# Minibinder substitutions against a Lactobacillus Apea-like HEPN domain-containing protein

Target sequence: MQAHSFSYDYNDVQSELLSVINNWVSSSKELQLLVDDYLLTVNYRSVIENDLVNYTQGIESYFRNERLTLRDKINKFIEELPESYRELLSEHVGNTDDWIGKLVSTRVFLTHGDRENMAVSNPYKLVQMTKIFGFMVRIFILQKLGITIDKPKILNKFKNVLTTHYY

Starting binder: MDARIIYLLRFLHELRRSRGRKWDRFLDIARRHSASGSASDAIAEIRELLKDDEELYRLFMRALSA

Backbone model:
């Protein structure tokens, strides 16, 4: 979108505005920590690897009161997404458990600076994984704020993210 | 997902973090209009609240315009 957007859609935004505000005000500290970590990926230009680390840190913060591994926290996060999103993910990545394992392994090696031993070391595959996961984090946040995410328009955007290949 | 929700989250984050008295007044506006259901009245009051804080005003208006 260009910097010159002057149009307002008062019906769509206004109908959701008070609901989102109230849901944010009443939201848990854990959701607010997740949003803070997510906003780092939006507010600051950084390399894609940092985005993956920030997304996973947000998930760890969200489930900080749970006695779970990072892998289990990500699995629980995915289970809390609507079925339509989970089905699309599995159709495109195959075994979701294997995909989570690769994501966790990659994040661990990124934090230790050992990029050569990452499970997803191909830079184009890493971008794809990170964009997919980031979209899912965004959807999770929107759902928790009471925004309707089960819409064909949003589902189609997720399909596009899933099918985008980086060469 | 448009940028509008992100701008709204940034707006809420900054208002809560850095604008104590305005945060309390914002909450009052939201609560009063939640019961009435008049989003346009709430938005008008919020714009008036923010008119002397250009940074927050821009964030809020970008959330509306996406």
């Amino acid at each position: 979108m260009q910097a010159h957007s002057f149009s307002y859609d008062y019906n769509d935004v206004q109908s959701e505005l008070l609901s989102v505000i109230n849901n944010w005000v009443s939201s848990s500290k854990e959701l607010q920590l997740l949003v803070d970590d997510y906003l780092l990926t939006v507010n600051y230009r950084s390399v894609i690897e940092n985005d993956l680390v920030n997304y996973t840190q947000g998930i760890e913060s969200y489930f900080r009161n749970e006695r779970l591994t990072l892998r289990d926290k990500i699995n629980k996060f995915i289970e809390e997404l609507p079925e339509s999103y989970r089905e699309l993910l599995s159709e495109h990545v195959g075994n979701t458990d294997d995909w989570i394992g690769k994501l966790v392994s990659t994040r661990v090696f990124l934090t230790h600076g050992d990029r050569e031993n990452m499970a997803v070391s191909n830079p184009y595959k890493l971008v794809q994984m990170t964009k997919i996961f980031g979209f899912m984090v965004r959807i999770f946040i929107l759902q928790k704020l009471g925004i309707t995410i089960d819409k064909p328009k949003i589902l189609n955007k997720f399909k596009n993210v899933l099918t985008t290949h980086y060469y | 997902m448009d940028a509008r929700i992100i701008y709204l989250l940034r707006f809420l984050h900054e208002l809560r973090r850095s604008r104590g008295r305005k945060w309390d007044r914002f909450l009052d506006i939201a609560r009063r209009h939640s019961a009435s259901g008049s989003a346009s009245d709430a938005i008008a009051e919020i714009r008036e609240l923010l008119k002397d804080d250009e940074e927050l005003y821009r964030l809020f208006m970008r959330a509306l315009s996406a």

Every structure and outcome here is a model's prediction rather than a laboratory measurement.

## Mutant 1

Problem: What do Asp2→Glu and His13→Ser, both in helix 1, do to the starting binder?

Solution: The modelled interface improves. Asp2 makes a backbone hydrogen bond with target Arg138, whereas the longer Glu2 forms a salt bridge with target Lys157. Ser13 gives up histidine's hydrogen bond to target Asp36. Neither substitution can be credited alone, and both enter the running best.

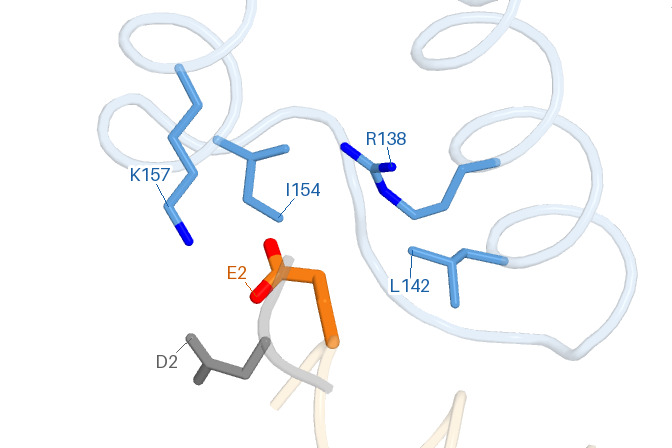
Asp2→Glu near target Arg138 and Lys157, with the old side chain gray, the new one orange and target residues blue. Dashes in these pictures mark polar contacts in a single prediction; the text goes by what most predictions agree on, which may be fewer bonds.

## Mutant 2

Problem: How does Ala39→Asp, in binder helix 3, compare with the running best?

Solution: The modelled interface deteriorates. Alanine nestles against target Gln14, Ser15 and Leu18, while aspartate loses Ser15. A charge beside a leucine is probably costly, despite a new salt bridge from binder Arg17 to target Asp36.

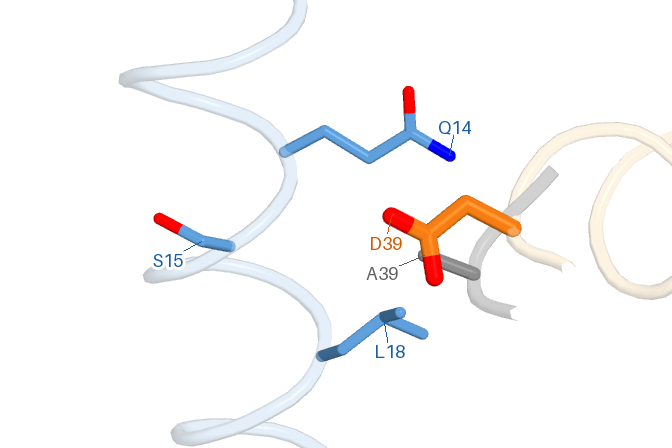
Ala39→Asp with target Gln14, Ser15 and Leu18.

## Mutant 3

Problem: What follows from Asp24→Ala in binder helix 2?

Solution: The modelled interface is essentially unchanged, and the running best stays. Neither side chain touches the target consistently. A salt bridge appears between binder Arg4 and target Glu16, without evident benefit.

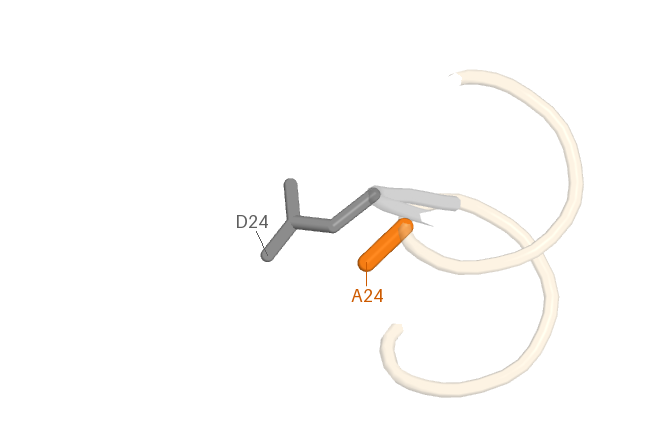
Asp24→Ala, with no target residue near enough to draw.

## Mutant 4

Problem: Binder helix 2 takes Phe26→Tyr and Leu27→Ile. What happens?

Solution: Together they make the modelled interface deteriorate. The new side chains still meet target Ile21 and Val25 respectively, but binder Ile5, Leu8 and Leu9 each lose a hydrophobic contact. The added hydroxyl or altered branching may nudge helix 1.

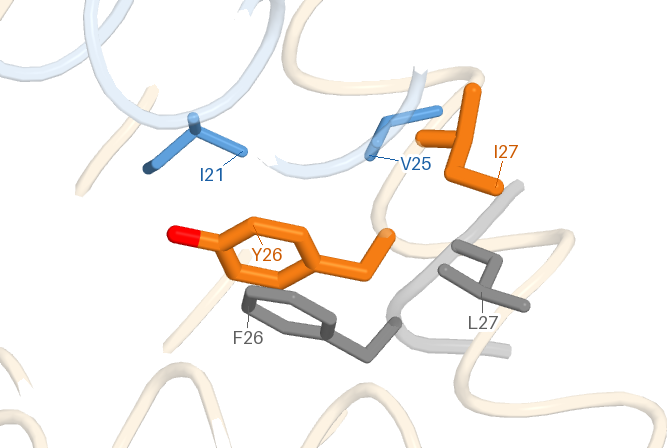
Phe26→Tyr and Leu27→Ile with target Ile21 and Val25.

## Mutant 5

Problem: How does the binder fare with Arg4→Leu and Ile5→Val in helix 1?

Solution: Its modelled interface deteriorates. Arg4 lies against target Val13 and Leu17, whereas leucine only grazes Leu17. Val5 keeps target Leu142 and Ile147 but loses Val20. Both replacements are shorter, so either may cost packing.

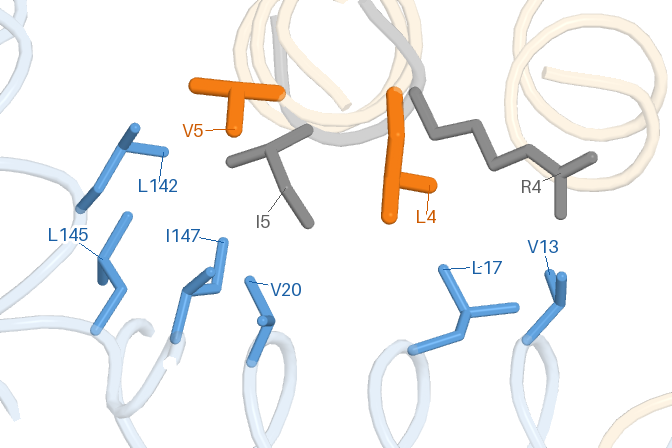
Arg4→Leu and Ile5→Val with target Val13, Leu17, Val20, Leu142 and Ile147.

## Mutant 6

Problem: What is the effect of Trp23→Ile in binder helix 2?

Solution: The modelled interface deteriorates. Both side chains touch target Trp24, but binder Leu9, Ala39 and Ala42 lose contacts, and Ala39 picks up target Tyr10. The large indole may help hold the binder's helices in position.

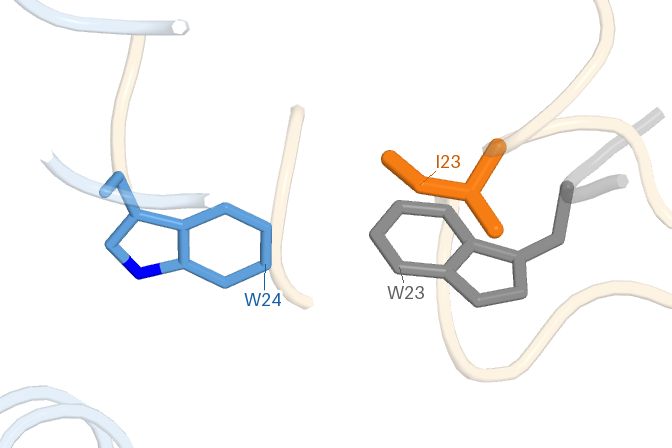
Trp23→Ile beside target Trp24.

## Mutant 7

Problem: What comes of pairing Arg10→Asn in binder helix 1 with Ala30→Met in helix 2?

Solution: With this pair the modelled interface improves. Asn10 preserves the hydrogen bond to target Asn43 and adds packing against target Leu39. Ala30 hardly reaches the target, whereas the long, flexible methionine covers its Leu18 and Ile21. Either gain could be responsible, and both substitutions carry forward.

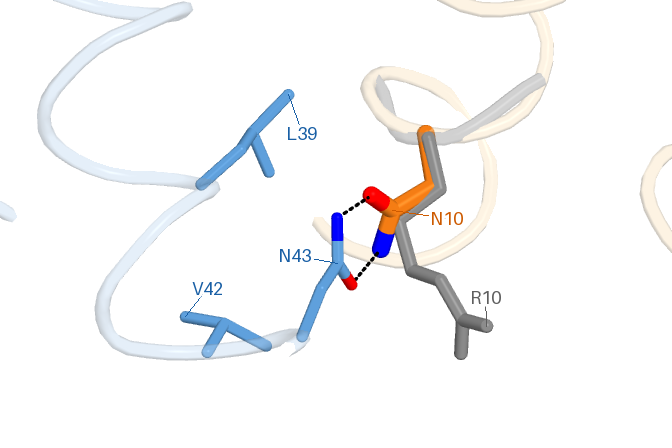
Arg10→Asn with target Leu39, Val42 and Asn43.

## Mutant 8

Problem: How do Leu8→Asn in binder helix 1 and Phe26→Leu in helix 2 fare?

Solution: The modelled interface deteriorates. Leu8 covers target Leu17, Val20 and Ile21, but polar asparagine merely brushes Leu17. Leu26 also loosens the contact phenylalanine makes with Ile21. Poorer coverage of this hydrophobic patch is the likely cause.

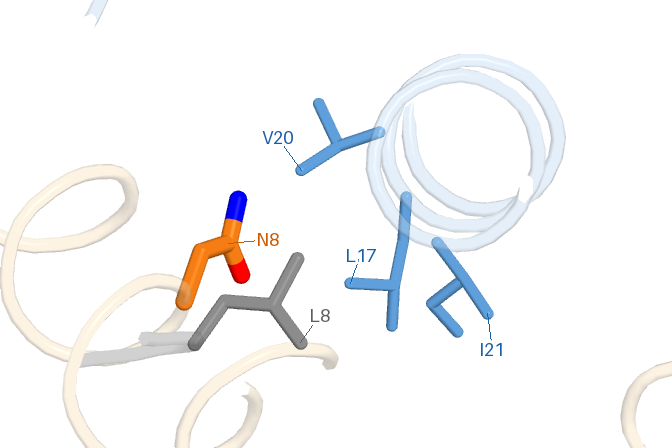
Leu8→Asn with target Leu17, Val20 and Ile21.

## Mutant 9

Problem: What do Glu2→Leu in binder helix 1 and Ala42→Gln in helix 3 produce?

Solution: The modelled interface holds about level, and neither is kept. Glu2 by now only skims target Leu142 and Lys157, while leucine settles against Leu142. Gln42 touches target Leu18, as alanine does. Binder Ala39 loses contacts, so gains and losses may cancel.

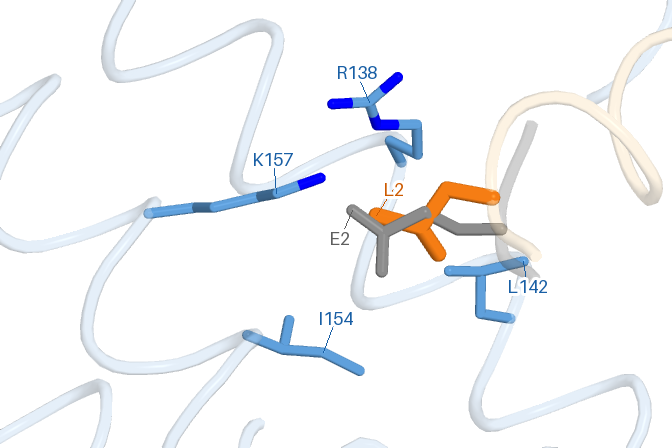
Glu2→Leu with target Arg138, Leu142, Ile154 and Lys157.

## Mutant 10

Problem: What does Arg4→Val do in binder helix 1?

Solution: The modelled interface deteriorates sharply. Valine loses target Val13 and scarcely reaches target Leu17, like leucine in mutant 5. Arginine's long hydrocarbon stem seems to supply reach that both lack.

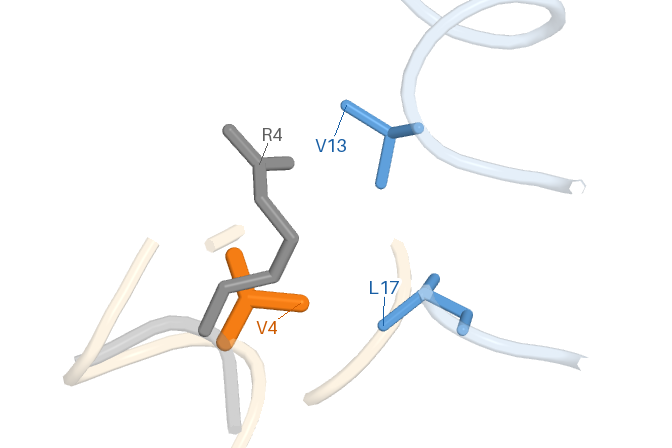
Arg4→Val with target Val13 and Leu17.

## Mutant 11

Problem: How does His33→Tyr, in binder helix 2, affect the design?

Solution: The modelled interface improves, making this mutant the running best. Histidine has no lasting target contact, whereas tyrosine rests on target Leu18. Its larger ring probably shields more of that leucine from water.

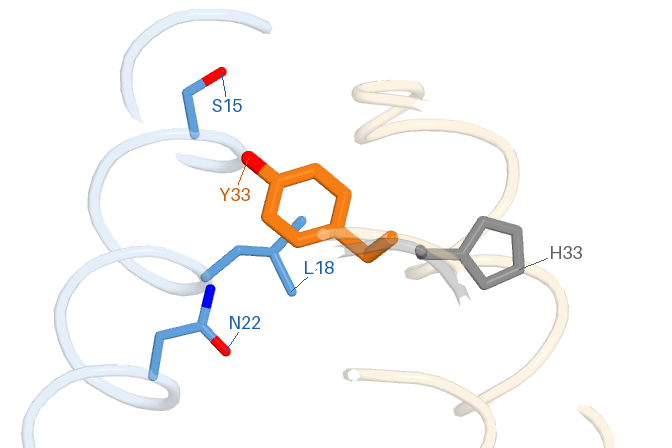
His33→Tyr with target Ser15, Leu18 and Asn22.

## Mutant 12

Problem: Binder helix 1 receives Asn10→Tyr, and helix 2 Leu27→Ala. What results?

Solution: The modelled interface deteriorates badly. Tyr10 lies against target Leu39 and Asn43 but lacks asparagine's hydrogen bond to the latter. Ala27 falls short of leucine's partner, target Val25. Either loss may matter, and the returning salt bridge from binder Glu2 to target Lys157 does not compensate.

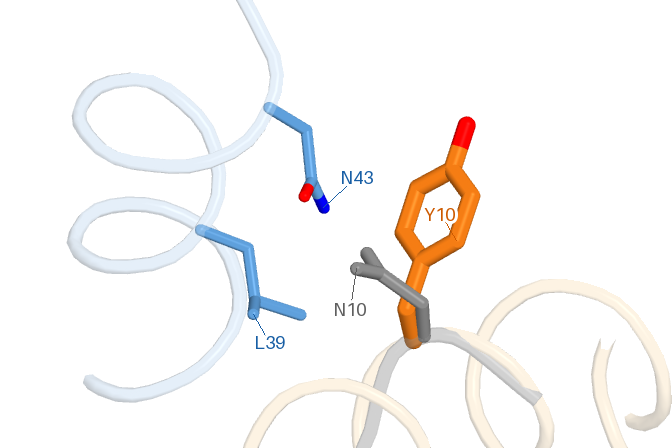
Asn10→Tyr with target Leu39 and Asn43.

## Mutant 13

Problem: What happens with Ile43→Leu in binder helix 3?

Solution: The modelled interface deteriorates. Both isomers contact target Gln14 and Leu18, so the local contacts do not explain why. Farther away, binder Arg16 loses its salt bridge to target Asp36.

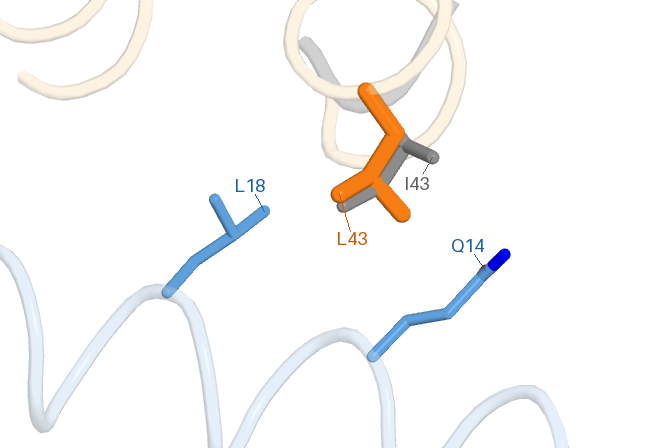
Ile43→Leu with target Gln14 and Leu18.

## Mutant 14

Problem: What follows from Arg16→Lys in binder helix 1 with Tyr33→Trp in helix 2?

Solution: The modelled interface deteriorates steeply. Arg16 packs against target Trp24, hydrogen-bonds to Gln32 and pairs with Asp36, while lysine retains only a faint touch on Gln32. Trp33 leaves target Leu18 for packing and a backbone hydrogen bond at target Gln14. Binder Ile43 loses its contacts too, suggesting that the pair shifts the whole binder.

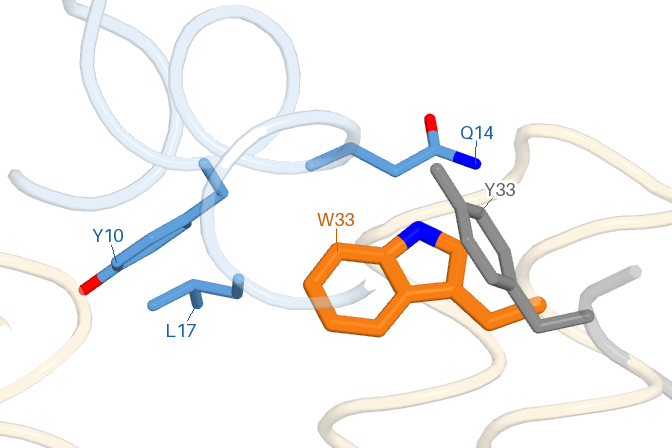
Tyr33→Trp with target Tyr10, Gln14 and Leu17, the old binder overlaid on the new pose.

## Mutant 15

Problem: How do Leu27→Phe in binder helix 2 and Ala63→Asp in helix 4 fare?

Solution: The modelled interface deteriorates severely, and the mutant cannot be placed reliably on the target, so its contacts are unknown. Phenylalanine might crowd leucine's partner, target Val25, or aspartate might bring a charge too near target Leu17, which Ala63 grazes.

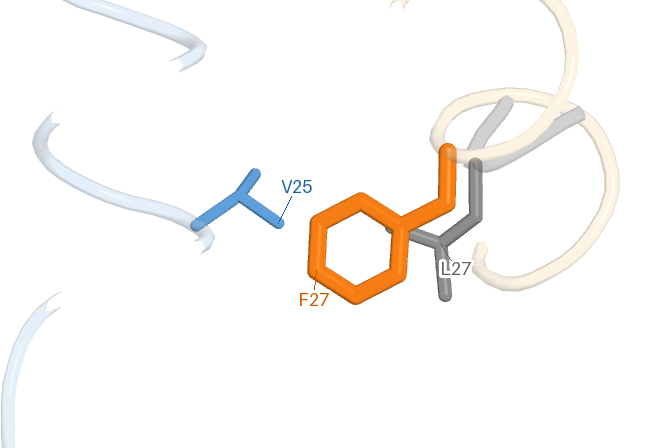
Leu27→Phe near target Val25, the mutant overlaid on the earlier design's pose.

## Mutant 16

Problem: What does Ser34→Asn do in binder helix 2?

Solution: The modelled interface improves, and the substitution is kept. Serine hardly reaches target Asn22, while the longer asparagine hydrogen-bonds to it. That bond apparently outweighs binder Arg16 losing its salt bridge to target Asp36 and approaching the like-charged target Lys29.

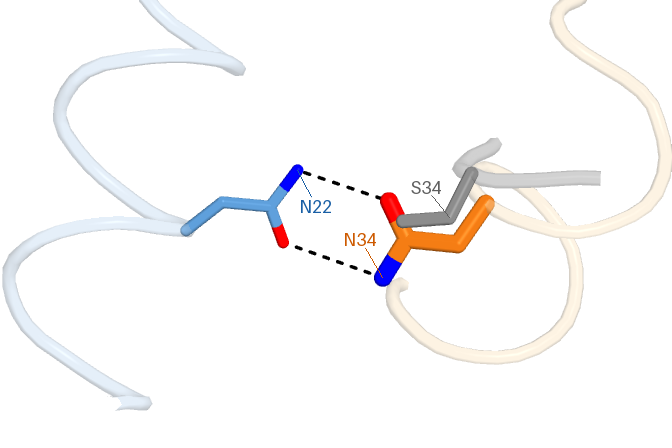
Ser34→Asn beside target Asn22.

## Mutant 17

Problem: What comes of Met1→Gln at the binder's N-terminus with Phe26→His in helix 2?

Solution: The modelled interface deteriorates greatly. Position 1 trades slight contact with target Ile147 and Ile154 for slight contact with Lys153. His26 loses phenylalanine's hold on target Ile21, and binder Arg4, Ile5 and Leu8 each shed a contact. The more polar ring is a plausible but untested culprit.

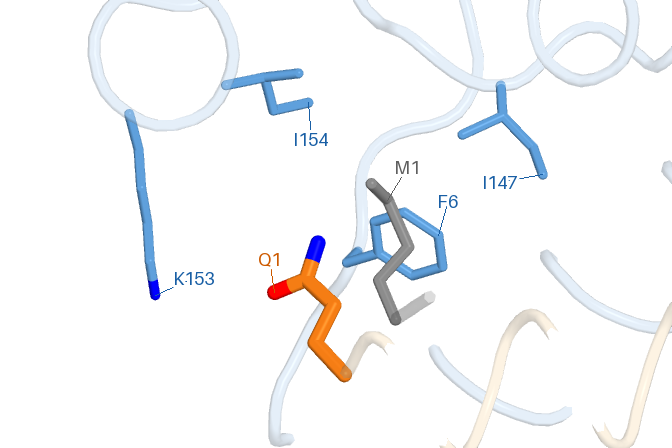
Met1→Gln with target Phe6, Ile147, Lys153 and Ile154.

## What the target wants

Mutant 16 is the best overall, with a confidently predicted interface that is much improved over the start. It carries Asp2→Glu, Arg10→Asn, His13→Ser, Ala30→Met, His33→Tyr and Ser34→Asn.

Final binder: MEARIIYLLNFLSELRRSRGRKWDRFLDIMRRYNASGSASDAIAEIRELLKDDEELYRLFMRALSA

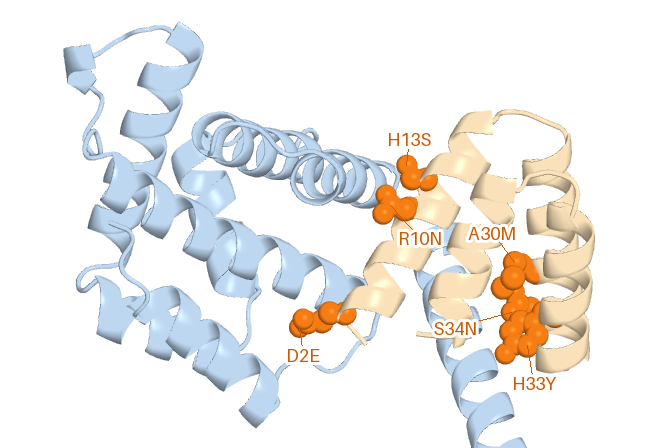
The final complex, target pale blue and binder pale orange, with side chains that differ from the start as orange spheres.

The predictions favor broad hydrophobic coverage. Binder Ile5, Ile6, Leu8, Leu9 and Leu12 line a target surface that includes Leu17, Val20, Ile21, Trp24, Leu39 and Leu142. In helix 2, binder Trp23 meets target Trp24, Leu27 meets Val25, and Phe26, Met30 and Tyr33 together cover Leu18 and Ile21. Position 4 appears to need arginine's reach.

They also favor compact hydrogen-bonding side chains: binder Asn34 for target Asn22, and Asn10 for target Asn43. Binder Ser13 reaches target Asp36 in the final model, although the benefits of Asn10 and Ser13 are not isolated. Added salt bridges do not reliably help.

The predictions disfavor shortening binder Arg4, putting aspartate at 39, or swapping Trp23 for isoleucine or Ile43 for leucine. Replacing binder Leu8, Arg16, Phe26 or Leu27 also looks risky, though that evidence comes only from paired substitutions.